The target was a DUF982 domain-containing protein from Rhizobiaceae, or possibly one domain of it. Its site was a mostly helical surface with a hydrophobic patch, an adjoining loop and charged edges. The binder was an antibody Fv, numbered sequentially along each chain. All structures here were computed, and every effect on binding was predicted, not measured.

Target sequence: MTEITFWNRPVVIVIGSAKHIVRNTREAAWLLADKWPVVGGKSFIRALRACAASLEGKKSATYARLALIAAARHANLSVER

Starting heavy and light chains: VH: EVQLVESGGGLVQPGGSLRLSCAASGFDIRIFPIHWVRQAPGQGLEWVAYILIILDRTSYADSVKGRFTISADTSKNTAYLQMNSLRAEDTAVYYCARSAMVNLGGRAYYFMDYWGQGTLVTVSS VL: DIQMTQSPSSLSASVGDRVTITCRASQSIGDRLAWYQQKPGKAPKLLIYSATTLQSGVPSRFSGSRSGTDFTLTISSLQPEDFATYYCQQYDYNKYTWTFGQGTKVEIK

Computed backbone of the complex, before any changes:
Amino acid sequence: MTEITFWNRPVVIVIGSAKHIVRNTREAAWLLADKWPVVGGKSFIRALRACAASLEGKKSATYARLALIAAARHANLSVER
Amino acid sequence: EVQLVESGGGLVQPGGSLRLSCAASGFDIRIFPIHWVRQAPGQGLEWVAYILIILDRTSYADSVKGRFTISADTSKNTAYLQMNSLRAEDTAVYYCARSAMVNLGGRAYYFMDYWGQGTLVTVSS
Amino acid sequence: DIQMTQSPSSLSASVGDRVTITCRASQSIGDRLAWYQQKPGKAPKLLIYSATTLQSGVPSRFSGSRSGTDFTLTISSLQPEDFATYYCQQYDYNKYTWTFGQGTKVEIK
């Protein structure tokens, strides 16, 4: 089940002064849905849909990871990958 | 275009069950919260239930906990409200609504930006 | 649970009047308050979210404000299409629950 698979490399995203270490698709979905500073843009929506598809097993965990990175870059957030 | 269409209302006896449907179009119900809100005849609005599918999160008003279950079929882009052990005070027009989200103070804030037109549930002996 | 006390329960006003409706939250809710308009036989319509932000397509005669736990909806110049019932709504981010005020019916004289 891809929903419990940890990514090979975590993604570190800084929002405000908080550092978020994102280790899997479920944590990515939480960060997007509960904490994201720029809500409603195309990149944000694509990242949420990518996470949903990955958690359903229709897309890889890597697909969701890349979509999160793209959304973070669109929001001008610091990303360590 | 965002649309929500409720169906499944009707007349039911106390203690009975009914399932309401909320067919959504123009958005993905996996990533937008869906709500049920009811309004008894001549009364105000009462929030009933919420689901956010991508986070596997649900919540219920105290008045319906243990009796009502919100769920969804993502392949049909449709949410449901299963209502069991129905009572006379459950008589209402039931609306489904989508909420939008914004970041407010570092947290998601949800408010209901699109509503269906409602379906009437009557619980009567 | 957080309770919302809305006042008045009803009011009558003339076209062109300034109308003010208030909601008080039983606890601090920050700006997590919305205002809805509902006409008879219709679904509610969002007017204001985040206490003060006007929803797209809503006339600018509607405005919202906050002072502590007291929230106000103002209609600067009442129009015939504005007679309706108005509801405030709060969001509790700890419980993921929503509470409406009891409503204010605005009638035109």

The first mutant had phenylalanine in place of heavy Ile31 and aspartate in place of heavy Gly106, and was predicted to bind far worse than the starting baseline. Ile31 had rested against target Ile45, Leu48 and Arg49, while Gly106 grazed target Asp34 and Lys35. The mutant could not be placed reliably, so crowding by the ring was only a guess.

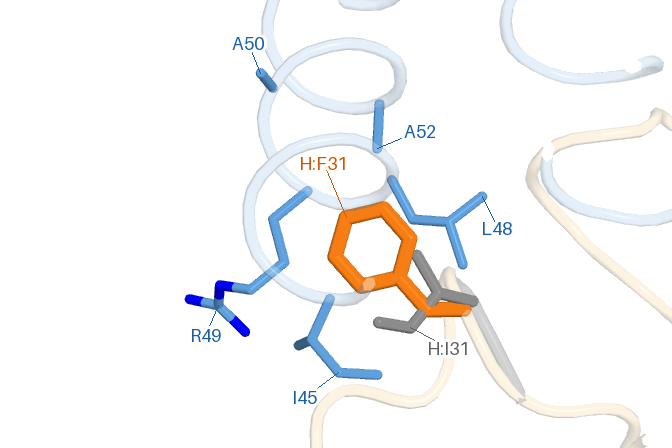
Heavy Ile31 (gray) to phenylalanine (orange), laid onto the baseline pose, with target Ile45, Leu48 and Arg49 among the residues in blue. Only one of the repeated predictions is pictured each time, with dashes for its possible hydrogen bonds; some don't hold up in repeat predictions, and the text doesn't count them.

Glutamate in place of heavy Asp28 and phenylalanine in place of heavy Asn103 shifted predicted binding sharply downward. Asp28 had formed a salt bridge with target Arg49, and Asn103 had hydrogen-bonded to the backbone of target Lys35 and Trp36. The new pose was uncertain, but a phenyl ring cannot supply such bonds.

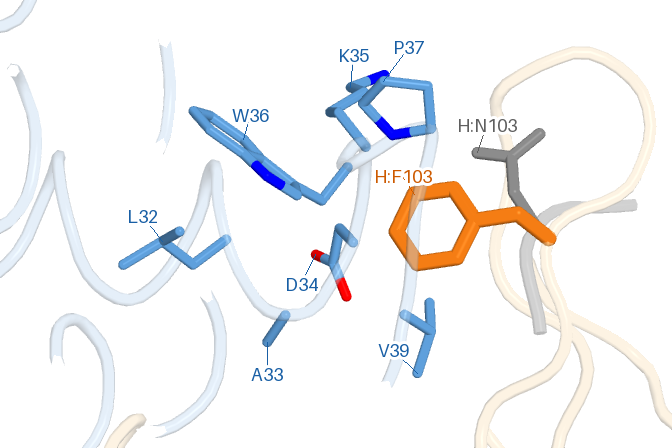
Heavy Asn103 to phenylalanine, with target Lys35, Trp36 and Pro37.

Predicted binding with tyrosine in place of heavy Arg30 and tryptophan in place of heavy Gly106 worsened greatly. Arg30 had lain against target Ala52 and paired with target Glu56. No trustworthy pose emerged to distinguish the lost charge from the added bulk.

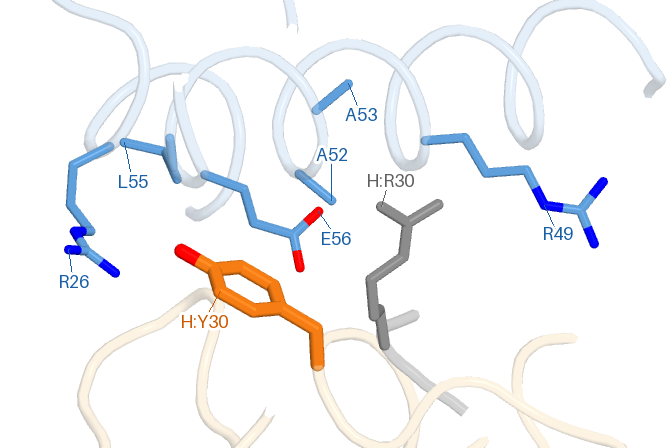
Heavy Arg30 to tyrosine, with target Arg49, Ala52 and Glu56.

The mutant with asparagine in place of heavy Asp28 and aspartate in place of heavy Asn103 was predicted to bind far worse. Its placement was unreliable. Chemically, it gave up both the charge facing target Arg49 and an amide able to donate hydrogen bonds to the target backbone.

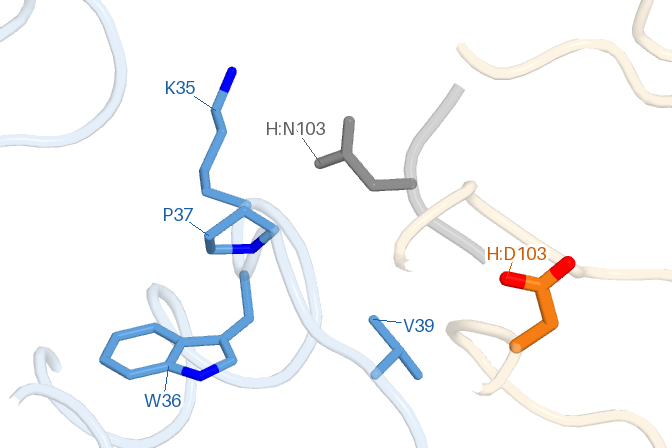
Heavy Asn103 to aspartate, laid onto the baseline pose, with target Lys35, Trp36 and Pro37.

Tyrosine in place of heavy Ile54 and proline in place of heavy Gly106 moved computed binding steeply down. Ile54 had fitted against target Ala29, Leu48, Cys51 and Ala52. Tyrosine may have been too large there, or proline may have distorted the third heavy loop, but no dependable pose settled the question.

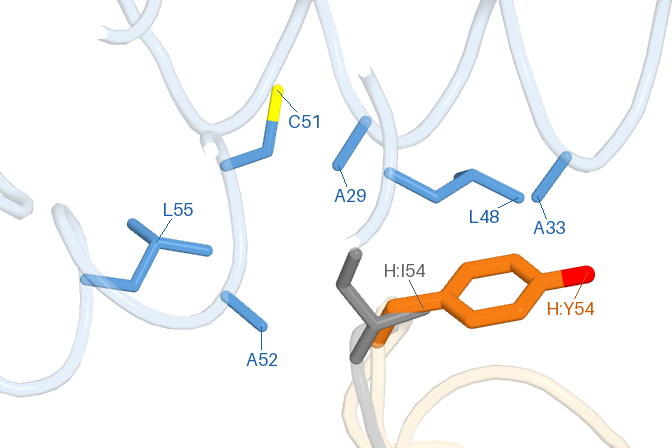
Heavy Ile54 to tyrosine, laid onto the baseline pose, with target Ala29, Leu48, Cys51 and Ala52.

Expected binding with threonine in place of heavy Ile31 and tryptophan in place of heavy Arg57 fell far below the baseline. Threonine offered less nonpolar surface to target Ile45 and Leu48, and tryptophan could not keep Arg57's salt bridge with target Asp34. The new contacts remained uncertain.

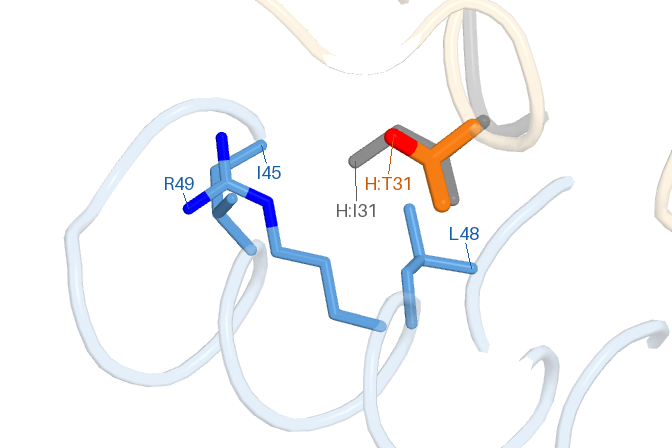
Heavy Ile31 to threonine, with target Ile45, Leu48 and Arg49.

The mutant with tyrosine in place of heavy Met101 and glutamine in place of light Tyr96 was predicted to bind better, and became the baseline. Methionine had touched target Val39 and Phe44; tyrosine also reached target Ala33 and Leu48, plausibly filling the hydrophobic patch more fully. Light Tyr96 had only brushed target Asp34, and glutamine made no lasting contact. Light Tyr93 now leaned on Asp34 and hydrogen-bonded to it, while heavy Arg57 lost its salt bridge there. Neither mutation could be credited alone.

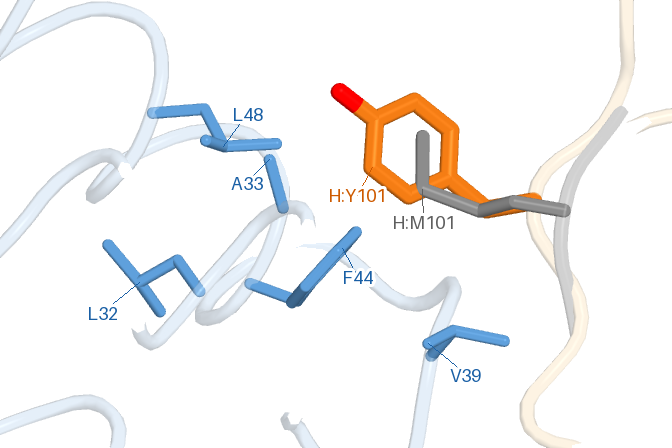
Heavy Met101 to tyrosine, with target Ala33, Val39, Phe44 and Leu48.

Valine in place of heavy Ile54 and serine in place of heavy Val102 shifted predicted binding favorably, and both joined the baseline. Valine kept the contacts with target Ala29, Cys51 and Ala52 and a backbone hydrogen bond to target Arg26, but no longer reached target Leu48. Serine, like Val102, only skimmed target Val39, and heavy Asn103 lost touch with target Pro37. The contacts did not explain the gain.

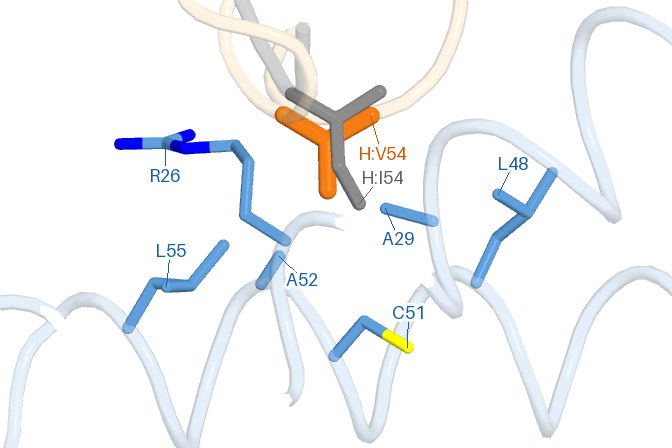
Heavy Ile54 to valine, with target Arg26, Ala29, Leu48, Cys51 and Ala52.

Predicted binding with leucine in place of heavy Tyr101 and arginine in place of light Tyr93 worsened greatly. Of Tyr101's partners, leucine retained only target Phe44. Arginine gave up the packing on target Asp34 and brought positive charge near target Lys35, while heavy Asn103 lost its bond to target Trp36. Poorer filling and repulsion could both have contributed.

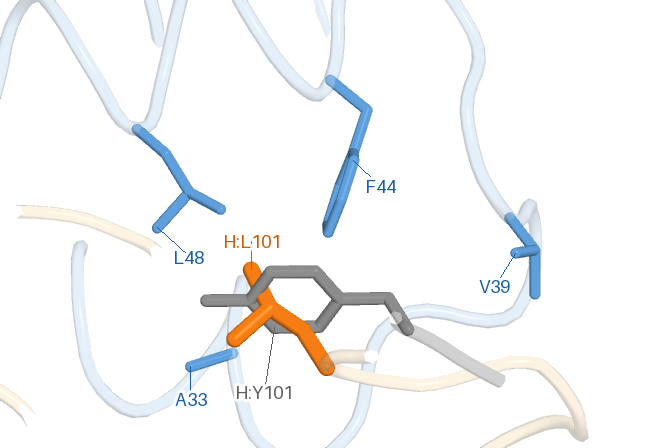
Heavy Tyr101 to leucine, with target Ala33, Val39, Phe44 and Leu48.

The mutant with phenylalanine in place of both heavy Tyr101 and heavy Asn103 was predicted to bind far worse. Phe101 kept most of the hydrophobic patch but missed target Ala33. Phe103 lay against target Lys35, Trp36 and Pro37 without the backbone hydrogen bonds, suggesting that packing was a poor substitute for them.

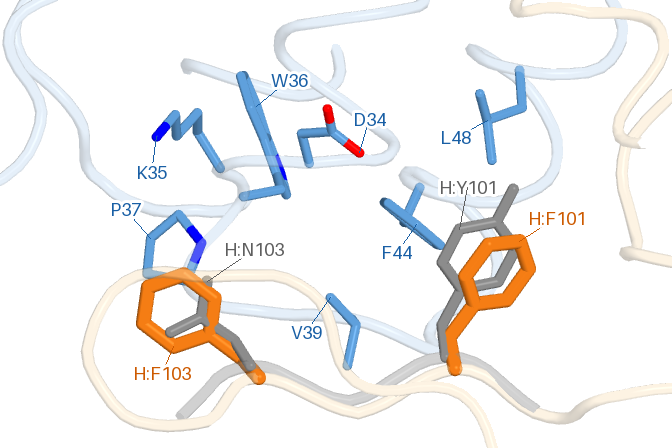
Heavy Tyr101 and Asn103 to phenylalanine, with target Lys35, Trp36, Pro37, Val39, Phe44 and Leu48.

Tyrosine in place of heavy Asp56 and tryptophan in place of heavy Tyr110 left predicted binding about where it was, and the baseline stood. Position 56 stayed peripheral, brushing target Arg26 and now target Leu55. Trp110 traded a hydrogen bond to the backbone of target Ala33 for packing on that residue, and heavy Val54 lost its hold on target Arg26 and Ala29. Gains and losses may have cancelled.

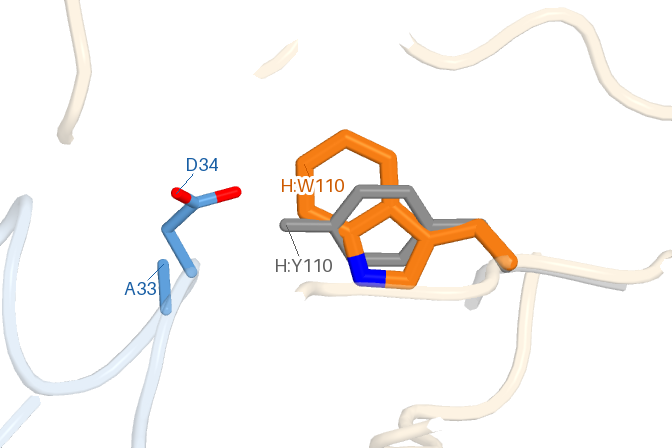
Heavy Tyr110 to tryptophan, with target Ala33 and Asp34.

Computed binding with lysine in place of heavy Arg30 and histidine in place of heavy Tyr101 dropped steeply. Lysine still lay against target Ala52 and Glu56 and avoided the like charge of target Arg49, but formed no salt bridge. The smaller, more polar histidine lost target Val39 and Leu48, and heavy Ile31 slipped off target Ile45. Both ionic pairing and hydrophobic packing seemed to suffer.

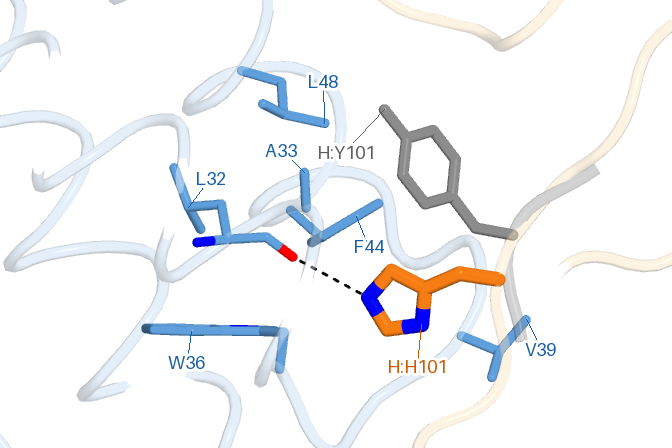
Heavy Tyr101 to histidine, with target Ala33, Val39, Phe44 and Leu48.

The mutant with tyrosine in place of heavy Arg107 and glutamate in place of heavy Ala108 was predicted to bind far worse. Tyrosine removed a positive charge near target Lys35 but made only glancing contact. Ala108 had nestled against target Asp34, their backbones hydrogen-bonded; glutamate kept no steady contact, perhaps because it was larger and shared the aspartate's charge.

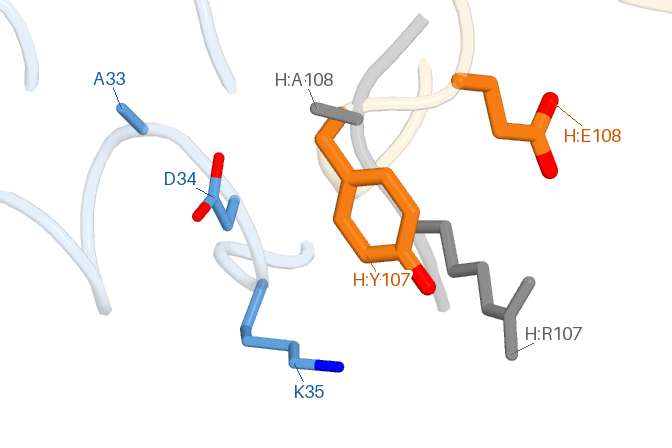
Heavy Arg107 to tyrosine and Ala108 to glutamate, with target Ala33, Asp34 and Lys35.

Tyrosine in place of both heavy Arg30 and heavy Asn103 pushed expected binding far down. The mutations removed the charge paired with target Glu56 and the amide bonded to target Lys35 and Trp36. Where the rings went could not be modelled with confidence.

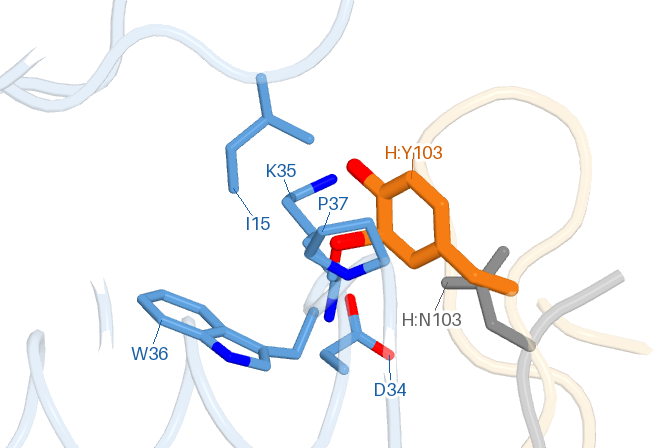
Heavy Asn103 to tyrosine, with target Lys35, Trp36 and Pro37.

Predicted binding with leucine in place of heavy Ile31 and threonine in place of heavy Val54 worsened greatly. Leucine changed the branching against target Ile45 and Leu48, and threonine brought a hydroxyl to the position facing target Ala29, Cys51 and Ala52. Shape or polarity may have mattered, though the pose was too doubtful to tell.

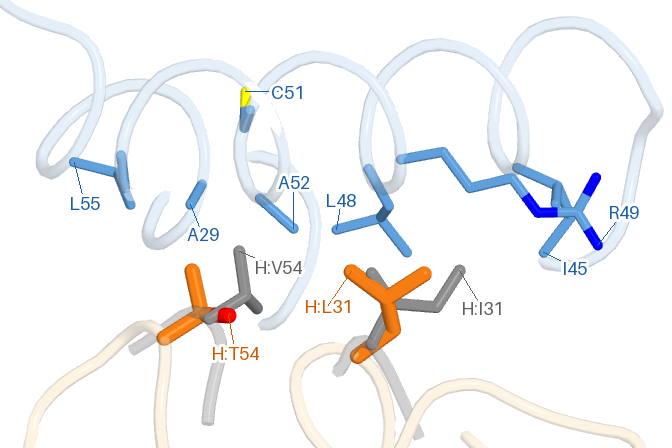
Heavy Ile31 to leucine and Val54 to threonine, with target Ala29, Ile45, Leu48, Cys51 and Ala52.

The mutant with threonine in place of heavy Asn103 and asparagine in place of heavy Tyr110 was predicted to bind far worse. Threonine touched target Val39 instead of bonding to the backbone of target Lys35 and Trp36, and Asn110 lost hold of target Ala33. Both side chains were probably too short to reach the former partners.

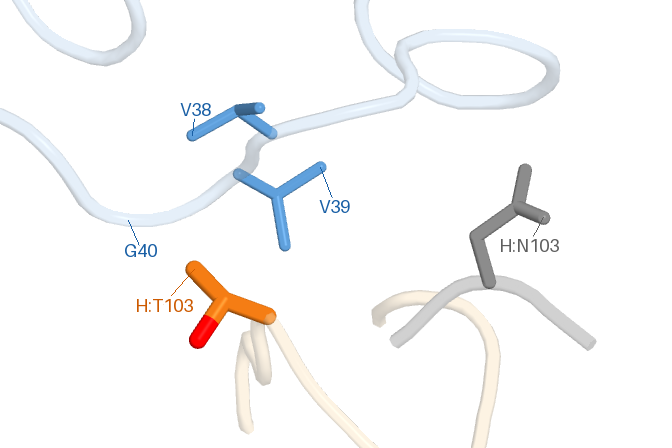
Heavy Asn103 to threonine, with the baseline binder laid onto the mutant's pose, beside target Val38, Val39 and Gly40.

The best design carried heavy Val54, Tyr101 and Ser102 and light Gln96. It was predicted to bind far better than the start, with a confidently modelled interface.

Final heavy and light chains: VH: EVQLVESGGGLVQPGGSLRLSCAASGFDIRIFPIHWVRQAPGQGLEWVAYILIVLDRTSYADSVKGRFTISADTSKNTAYLQMNSLRAEDTAVYYCARSAYSNLGGRAYYFMDYWGQGTLVTVSS VL: DIQMTQSPSSLSASVGDRVTITCRASQSIGDRLAWYQQKPGKAPKLLIYSATTLQSGVPSRFSGSRSGTDFTLTISSLQPEDFATYYCQQYDYNKQTWTFGQGTKVEIK

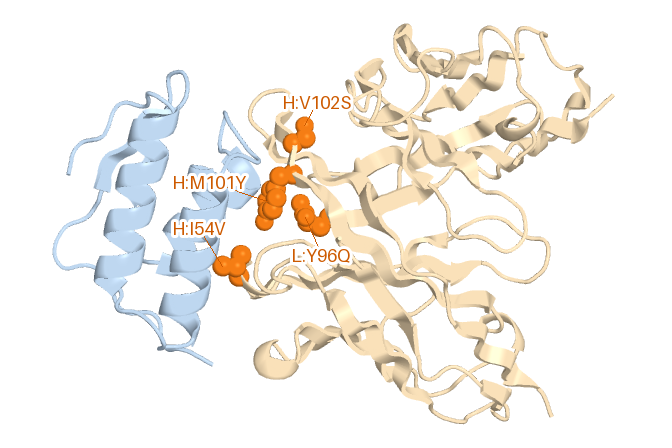
The whole final complex, with the target pale blue, the binder pale orange and the side chains changed from the start as orange spheres.

The predictions favored a binder that covered the target's hydrophobic patch, mainly through the heavy chain: tyrosine at heavy 101 over target Ala33, Val39, Phe44 and Leu48, isoleucine at heavy 31 against target Ile45 and Leu48, and a compact nonpolar side chain at heavy 54 against target Ala29, Cys51 and Ala52. Heavy Phe32 and Leu55, both untested, completed that packing.

Around the patch, they favored heavy Asn103 bonding to the backbone of target Lys35 and Trp36, a small residue at heavy 108 and light Tyr93 against target Asp34, and a large aromatic at heavy 110 by target Ala33. Complementary charges held the edge, with heavy Asp28 facing target Arg49 and heavy Arg30 facing target Glu56, which also hydrogen-bonded to heavy framework Thr74.

They disfavored mutants that shrank heavy Tyr101, replaced heavy Asn103, Ile31, Asp28, Arg30 or Gly106, or put an acid at heavy 108. Because every mutant carried a pair of mutations, each preference remained an inference.